The target was a DUF2478 domain-containing protein from Mesorhizobium.

Target sequence: MNDPSSIAFLTTSEGQDWQGSLAEAAARWRKEGSAVVGMLSAAPDAQGSCRVGYLRDIVSGRKFSIQLDNPPEGTNCHLDTAGMDAACQFLLSQISTADVVILSKFGKTEITQHGLWAAFVMAAEAGKPIITTVSPRQRNIWLQFAPGACELMPDTHAIDIWWQTARSRLAA

Starting minibinder: SYFNFSEEEYLNIIPDNDSLLRKYRLKNPGMSVKDFIKIAQEYILKFADQPDGESEEQEEFFQ

Predicted starting complex, target first:
Amino acid sequence: MNDPSSIAFLTTSEGQDWQGSLAEAAARWRKEGSAVVGMLSAAPDAQGSCRVGYLRDIVSGRKFSIQLDNPPEGTNCHLDTAGMDAACQFLLSQISTADVVILSKFGKTEITQHGLWAAFVMAAEAGKPIITTVSPRQRNIWLQFAPGACELMPDTHAIDIWWQTARSRLAA
Amino acid sequence: SYFNFSEEEYLNIIPDNDSLLRKYRLKNPGMSVKDFIKIAQEYILKFADQPDGESEEQEEFFQ
């Protein structure tokens, strides 16, 4: 059973998607000896109305493309669901031995039970601390999926404070 | 635990957050849960980054 404080999120804003901050936190926590696993987004490609890029595995550095190689011009963006599924499957094998799971965001693919959804499910069922990001538009629906998830203050110190609390519970 | 829903539980979450999805469900009371979920997911994937009901394209999706 998850402790409410074991699932945390940051709400994104214009110019602040938290991916760099979470990557830096992961590096710090790994340097301190924690088993940090997860997927973070990198290098978004904002062509037309499409804002896609890569998911990058924290442990291996492996990148998974989440955009189609040749998206049709003048049409809606096409996410590469095969790439997202591959990233999620690659992450699932790492969760059982993790101390903490960092998931880039809970967005439309997760709302439709795709993308990183299975990693959220597995990490929560295994009682692992989870940190993710959520857009303001999807915050209310996110809280229906995770009622009691802890919204962090929008600063990088809150990320480390949260982890220190979660880490101390794992040591007990 | 979080994120582990029956189809019925999931169905209660999704329409609560979109007025067009709620309208569509009410207009189609004979539609199976499975069929409605499929349509709702398709709509969400296409429009989740937009405010609810703000475009002609969103309204036309259900026509």
């Amino acid at each position: 059973m998850n402790d409410p404080s074991s699932i945390a999120f940051l709400t994104t804003s214009e110019g602040q998607d938290w991916q760099g901050s979470l990557a830096e936190a992961a590096a710090r926590w790994r340097k301190e000896g924690s088993a940090v696993v997860g997927m973070l987004s990198a290098a978004p490609d904002a062509q037309g109305s499409c804002r896609v890029g890569y998911l990058r595995d924290i442990v291996s550095g492996r990148k998974f493309s989440i955009q189609l190689d040749n998206p049709p011009e003048g049409t809606n963006c096409h996410l590469d669901t095969a790439g997202m599924d591959a990233a999620c499957q690659f992450l699932l094998s790492q969760i059982s031995t993790a101390d903490v799971v960092i998931l880039s965001k809970f967005g439309k693919t997760e709302i439709t039970q795709h993308g990183l959804w299975a990693a959220f499910v597995m990490a929560a069922e295994a009682g692992k601390p989870i940190i993710t990001t959520v857009s303001p538009r999807q915050r209310n629906i996110w809280l229906q999926f995770a009622p009691g998830a802890c919204e962090l203050m929008p600063d990088t110190h809150a990320i480390d404070i949260w982890w220190q609390t979660a880490r101390s519970r794992l040591a007990a | 635990s979080y994120f582990n829903f029956s189809e019925e539980e999931y169905l209660n979450i999704i329409p609560d957050n979109d007025s067009l999805l709620r309208k569509y469900r009410l207009k189609n009371p004979g539609m199976s849960v499975k069929d409605f979920i499929k349509i709702a997911q398709e709509y969400i994937l296409k429009f989740a980054d937009q405010p609810d009901g703000e475009s002609e394209e969103q309204e036309e999706f259900f026509q």

All structures and binding outcomes here were computed from models, not measured.

The first round made the binder replacements Leu45Arg/Asp49Glu/Pro51Asp. Leu45 had rested against the target's Lys108, Thr109 and Thr112, with a backbone hydrogen bond to Lys108. Asp49 had formed a salt bridge with that lysine, and Pro51 had touched the target's Arg137. The variant's predicted affinity trailed that of the parent sequence, the best design so far, which was kept. Arg45 lay against the target's Thr112 and His114, while Glu49 grazed its Arg137 and Asp51 paired with it. The new salt bridge apparently did not repay the loss of both links to Lys108.

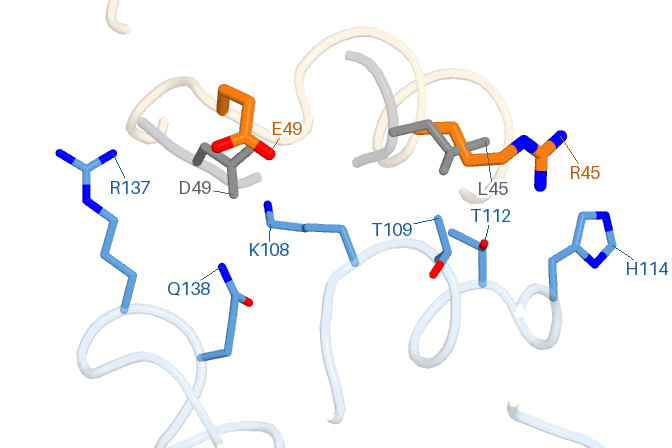
Leu45Arg and Asp49Glu near the target's Lys108, Thr112 and Arg137, with old side chains gray, new ones orange and target residues blue. Only one of the repeated predictions is pictured each time, with dashes for its possible hydrogen bonds; some don't hold up in repeat predictions, and the text doesn't count them.

Next came Phe5Leu/Asp16Glu. The binder's loop residue Phe5 had touched the target's Trp117 and Phe145, and Asp16 had no lasting contact. This binder was predicted to bind about as tightly as the parent sequence, which stayed. Leu5 reached only Phe145, and Glu16 brushed the target's Ile141 and Gln144. A smaller hydrophobic residue seemed adequate at position 5.

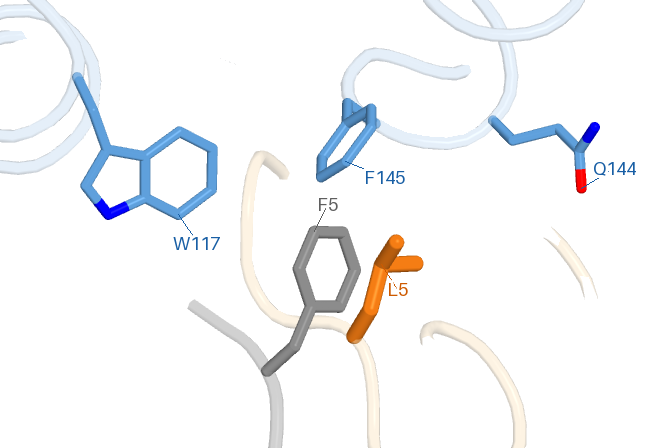
Phe5Leu beside the target's Trp117 and Phe145.

Phe3Tyr/Leu45Ile altered the binder's leucine beside target Lys108, along with a phenylalanine nestled among the target's Phe106, Trp117, Phe120, Val121, Ala124, Trp142, Phe145 and Ala146. The pair likely disfavored complex formation strongly and was dropped. No reliable bound arrangement emerged. A hydroxyl may be costly in so nonpolar a pocket, and β-branched isoleucine may suit the binder's third helix less well, but the two effects could not be separated.

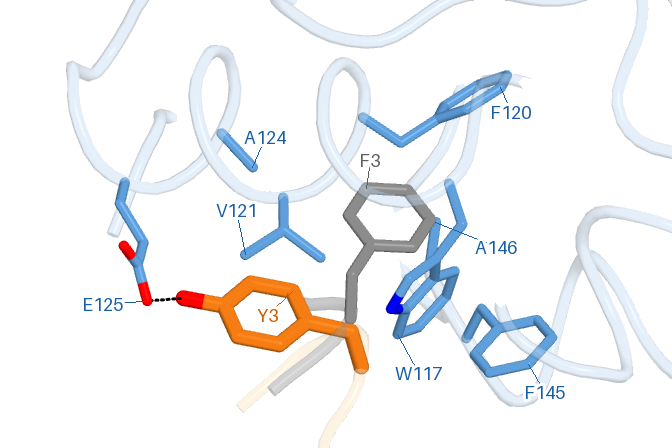
Phe3Tyr among the target's Trp117, Phe120, Val121 and Phe145.

In Tyr10Phe/Ile44Lys, the binder's original tyrosine had hydrogen-bonded to the backbone of target Ile111 and touched Gln113 and Phe145. Its Ile44 had leaned on the target's Lys108, Ile111 and Thr112. The modeled interaction lost much strength against the parent sequence, which was retained. The binder could not be placed with confidence. Removing the hydroxyl or putting a positive charge near Lys108 could each have been responsible.

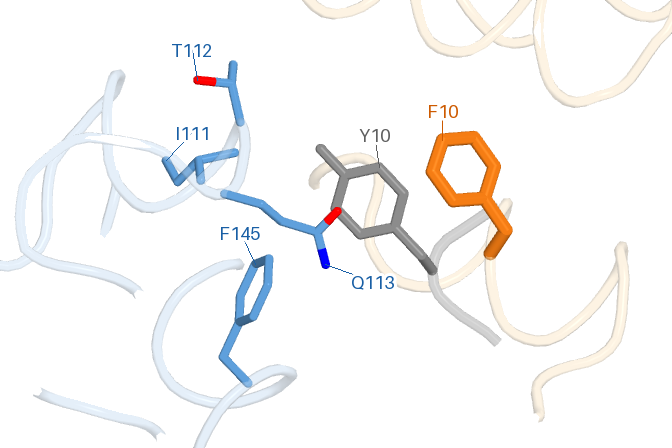
Tyr10Phe, overlaid on the earlier design's pose, near the target's Ile111, Gln113 and Phe145.

Ala48Gly removed a methyl group that had touched the target's Lys108 from a binder loop. Predicted binding improved, and the variant became the parent sequence. The backbone of Gly48 hydrogen-bonded to the target's Gln138, and the binder's Asp49 settled against Lys108. A small adjustment of the loop probably accounted for the gain.

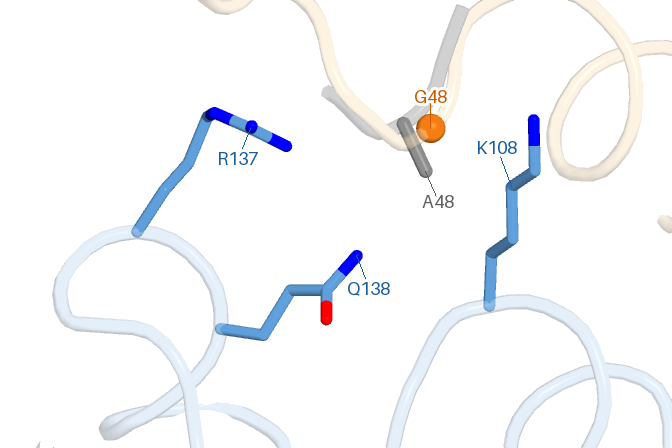
Ala48Gly near the target's Lys108 and Gln138.

Asn4Gln/Asp18Phe changed two binder loop residues. Asn4 had only skimmed the target's Glu125 in this parent, and Asp18 had no regular partner. The predicted affinity exceeded that of the parent sequence, and both replacements were carried forward. Gln4 hydrogen-bonded to Glu125 and touched the target's Val121, while Phe18 met its Ile141. The amide's longer reach and the added hydrophobic contact may both have helped.

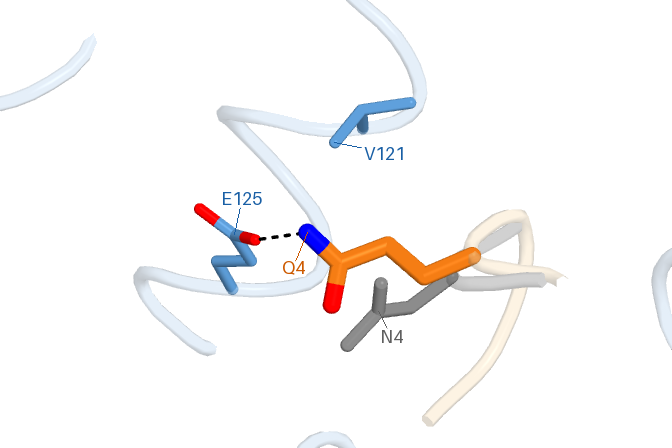
Asn4Gln beside the target's Val121 and Glu125.

Ser6Thr concerned a binder loop residue with no persistent target contact. The variant was expected to bind about as tightly as the parent sequence and was not adopted. Thr6 also stayed clear of the target, presumably leaving its extra methyl group nothing to engage.

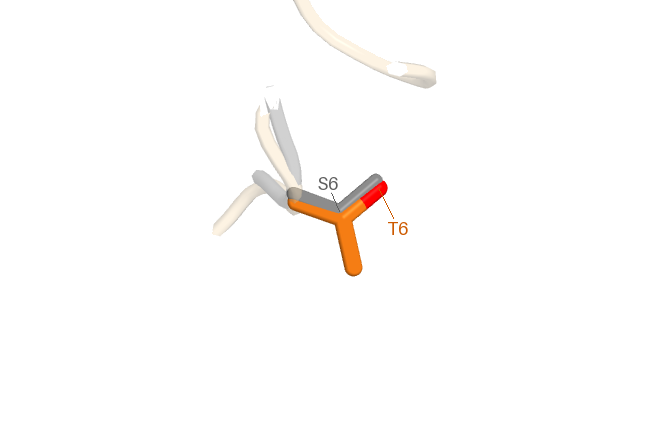
Ser6Thr, with no target residue close enough to show.

The next round tested Tyr2Ala/Phe47Val/Pro51Gln. The binder's Tyr2 had lain across the target's Asn2, Ile7, Ala146 and Pro147, hydrogen-bonding to the proline's backbone. Pro51 had touched target Arg137, and Phe47 had no stable contact. The combination likely disfavored complex formation and was set aside. Ala2 retained only Ala146, Gln51 scarcely reached Arg137, and Val47 remained off the interface. The binder's Gly48 also lost its bond to target Gln138. Thinner contact in both regions plausibly explained the decline.

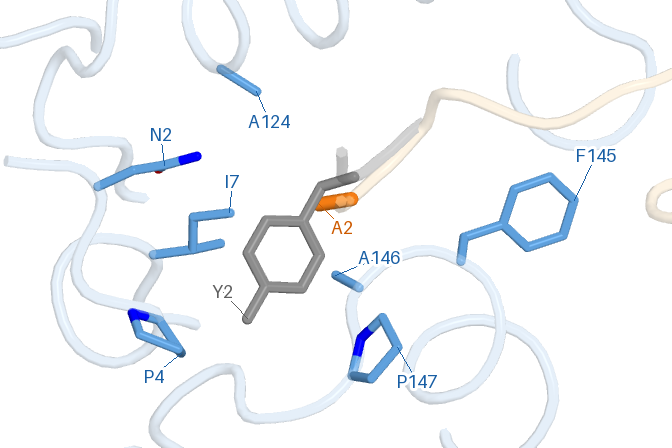
Tyr2Ala near the target's Asn2, Ile7, Ala146 and Pro147.

Phe3Arg/Pro51Ser replaced the binder's pocket-filling phenylalanine and the proline beside target Arg137. The predicted interaction lost strength against the parent sequence, which stood. The binder shifted, leaving Arg3 just brushing the target's Glu125, while Ser51 hydrogen-bonded to Arg137. The binder's Tyr2 lost contacts and its Gln4 lost a hydrogen bond, but its Phe5 moved onto the target's Ile7, Phe106 and Phe120. The pocket appeared to reject the charge and take a neighboring ring as a partial substitute.

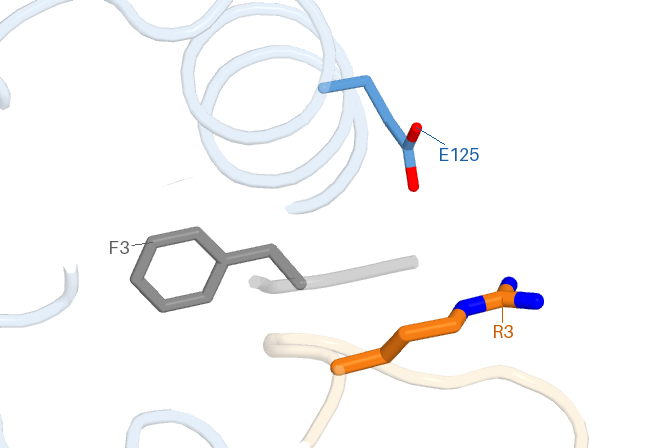
Phe3Arg near the target's Glu125, with the old binder overlaid on the new pose.

In Phe5Leu/Ile39Leu/Gly48Ala, the binder's Phe5 had touched target Trp117 and Phe145, Gly48 had bonded to target Gln138, and Ile39 had no consistent contact. Binding was predicted to improve, and this became the parent sequence. Leu5 touched only Phe145, Leu39 stayed off the target, and the binder's Leu45 gained contact with target Lys108. Ala48 kept the backbone bond, which therefore did not require glycine. The contacts did not clearly explain the gain, and no single replacement could be credited.

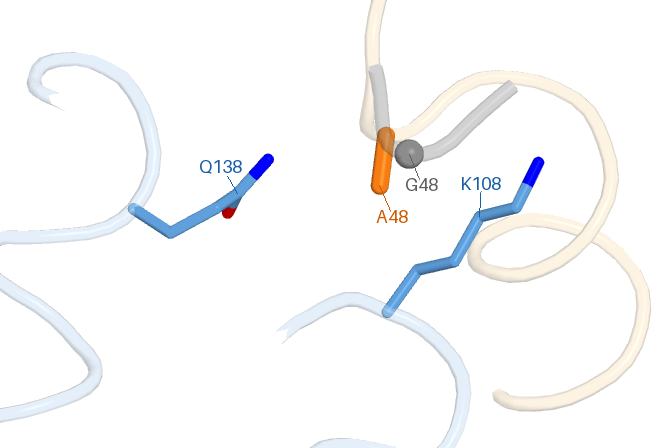
Gly48Ala near the target's Lys108 and Gln138.

Leu26Glu/Lys34Glu involved positions in the binder's second and third helices, neither in sustained contact with the target. The predicted affinity roughly equaled that of the parent sequence, which was kept. Neither glutamate found a partner, suggesting that negative charge mattered little there.

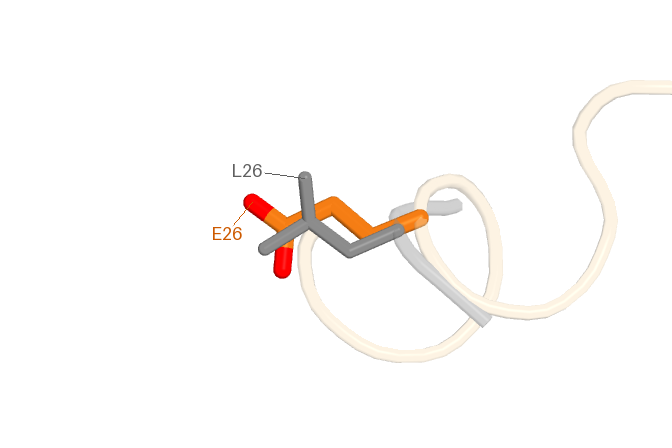
Leu26Glu, with no target residue within drawing range.

Gln41Thr/Ala48Glu followed. The binder's Gln41 had touched target Thr112 and hydrogen-bonded to its backbone, while Ala48 had held the bond to target Gln138. This binder was predicted to bind much less tightly and was discarded. Thr41 still touched Thr112 but made no hydrogen bond, probably being too short. Glu48 traded Gln138 for contact and a backbone bond with target Lys108, and the binder's Asp49 lost its salt bridge. The larger residue may have disturbed the loop's hold on that lysine.

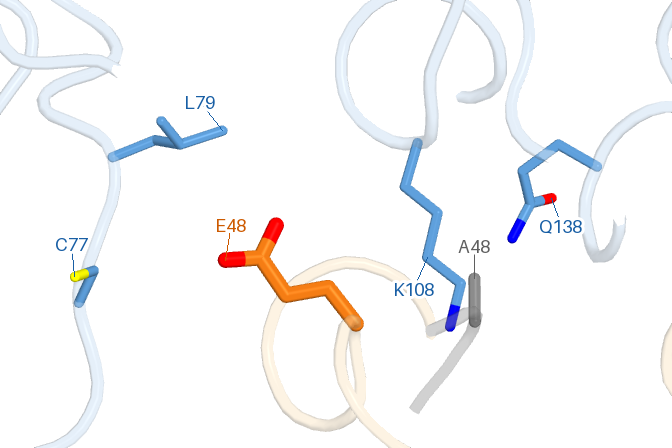
Ala48Glu near the target's Cys77, Leu79, Lys108 and Gln138.

Ser19Pro/Lys34Glu/Ile37Leu changed three helical binder residues that lacked regular target contacts. The set likely disfavored complex formation and was not kept. The new residues also stayed off the target, although the binder's Gln4 lost touch with target Val121. The contacts explained little, and an effect on the binder's own fold, perhaps from proline, remained conjecture.

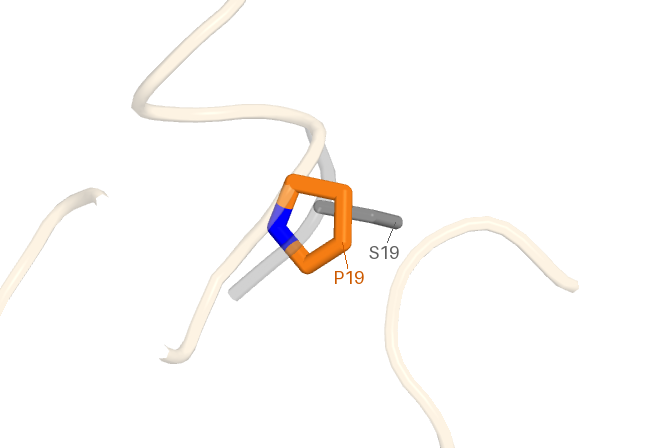
Ser19Pro, with no target residue near enough to draw.

Pro15Val/Gln58Ala altered the binder's first and fourth helices, again at positions without lasting target contact. The modeled interaction gained strength over the parent sequence, and both replacements were adopted. Neither new residue engaged the target. The binder's Ile13 regained contact with target Phe145, while its Phe3, Gln4 and Ile44 each gave up an interaction. The benefit may have been indirect, since valine restores a backbone NH that proline lacks and alanine favors helices.

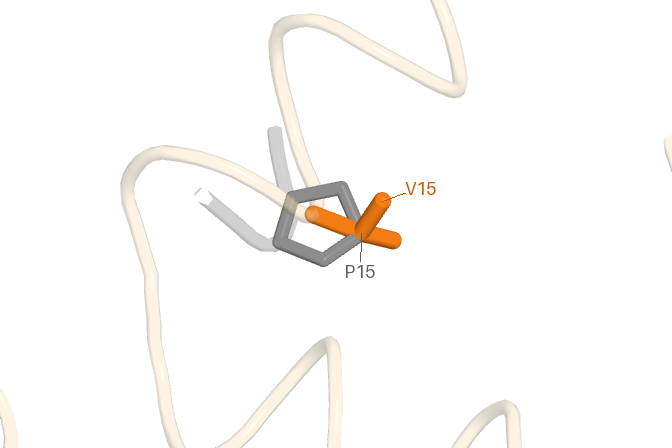
Pro15Val, with no target residue close enough to appear.

Leu5Phe returned the original ring to a binder position where leucine had touched target Phe145. Predicted binding was essentially unchanged, so leucine stayed. Phe5 reached the target's Trp117 as well, a contact that apparently added little.

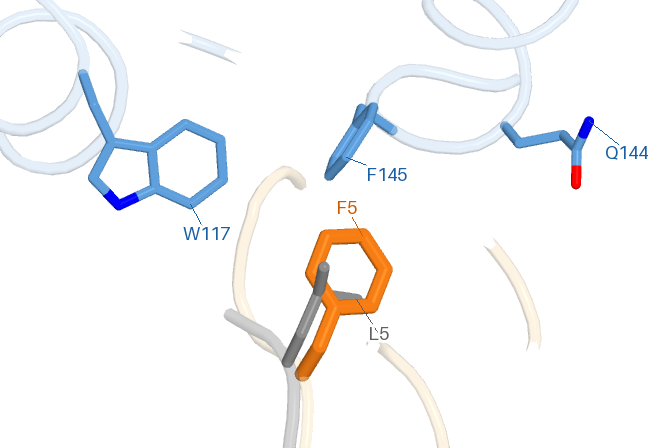
Leu5Phe beside the target's Trp117 and Phe145.

Leu45Lys replaced the binder leucine lying against the target's Lys108, Thr109 and Thr112. The predicted affinity about matched that of the parent sequence, which was retained. Lys45 lost the side-chain contacts but preserved the backbone bond to Lys108, and the binder's Gln41 gained a hydrogen bond to target Gln113. The backbone bond, absent with arginine earlier, may have mattered more than the leucine itself.

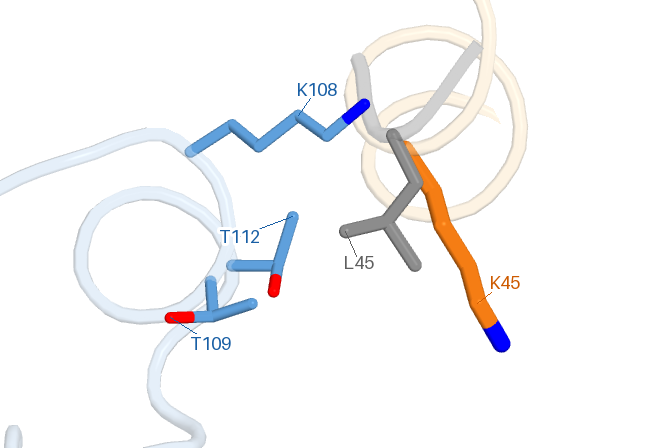
Leu45Lys near the target's Lys108, Thr109 and Thr112.

Phe3Glu/Asp49Glu changed the binder's ring in the hydrophobic pocket and its aspartate, which had paired with target Lys108 and made a backbone bond to target Arg137. The variant was predicted to bind far less tightly and was dropped. Glu3 made no lasting contact, and Glu49 kept only the backbone bond. The binder's Tyr2 slid toward target Phe120 and Ala124, and its Gln4 left target Glu125. Losing the pocket anchor and the salt bridge together probably explained the large decline.

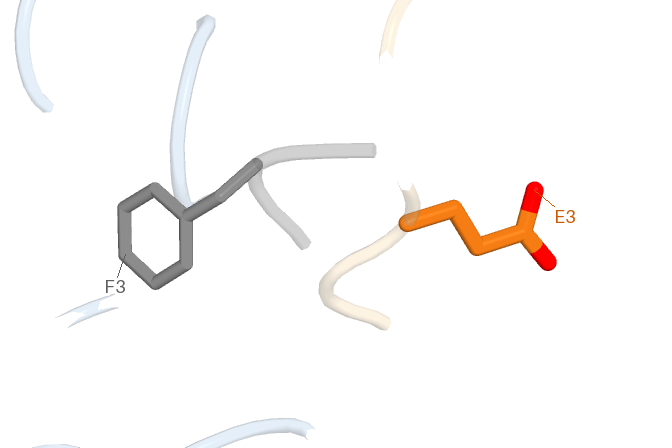
Phe3Glu, with the old binder overlaid on the new pose and no target residue close enough to draw.

The best design overall was the parent sequence established by Pro15Val/Gln58Ala, which differed from the start by Asn4Gln/Phe5Leu/Pro15Val/Asp18Phe/Ile39Leu/Gln58Ala. It was predicted to bind far better than the starting design, through a confidently modeled interface.

Final sequence: SYFQLSEEEYLNIIVDNFSLLRKYRLKNPGMSVKDFIKLAQEYILKFADQPDGESEEAEEFFQ

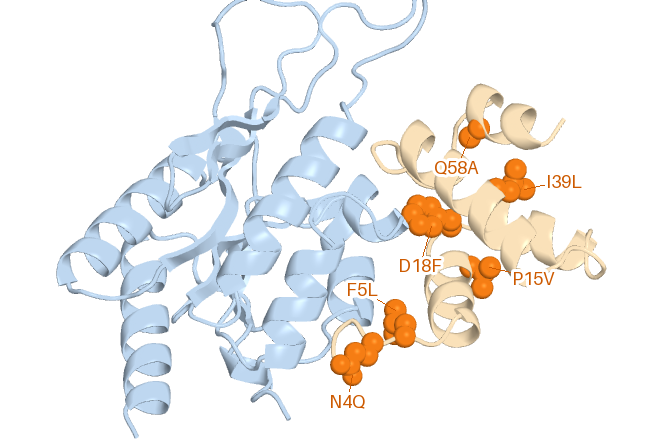
The final complex, with the target pale blue, the binder pale orange and side chains differing from the start as orange spheres.

The predictions favored phenylalanine at binder position 3, filling the target pocket lined by Trp117, Phe120, Trp142 and Phe145. Around it they favored Tyr2 along the target's Pro147, Gln4 reaching its Glu125, and either leucine or phenylalanine at position 5. The binder's Ile13 and Phe18 gave nonpolar cover to target Ile141, while its Asn17 bonded to target Gln144.

Along the target's Lys108 to Thr112, the favored designs used binder Tyr10 and Gln41 to hydrogen-bond to the backbone, a hydrophobic Ile44, and Asp49 for the salt bridge. Binder position 45 accepted leucine or lysine with its backbone bond intact, position 48 suited glycine or alanine, and Pro51 stayed against target Arg137. The predictions argued against charge or a hydroxyl at binder position 3, truncation at 2 or 41, lysine at 44, and glutamate at 48 or 49, although each of these was tested only alongside other replacements.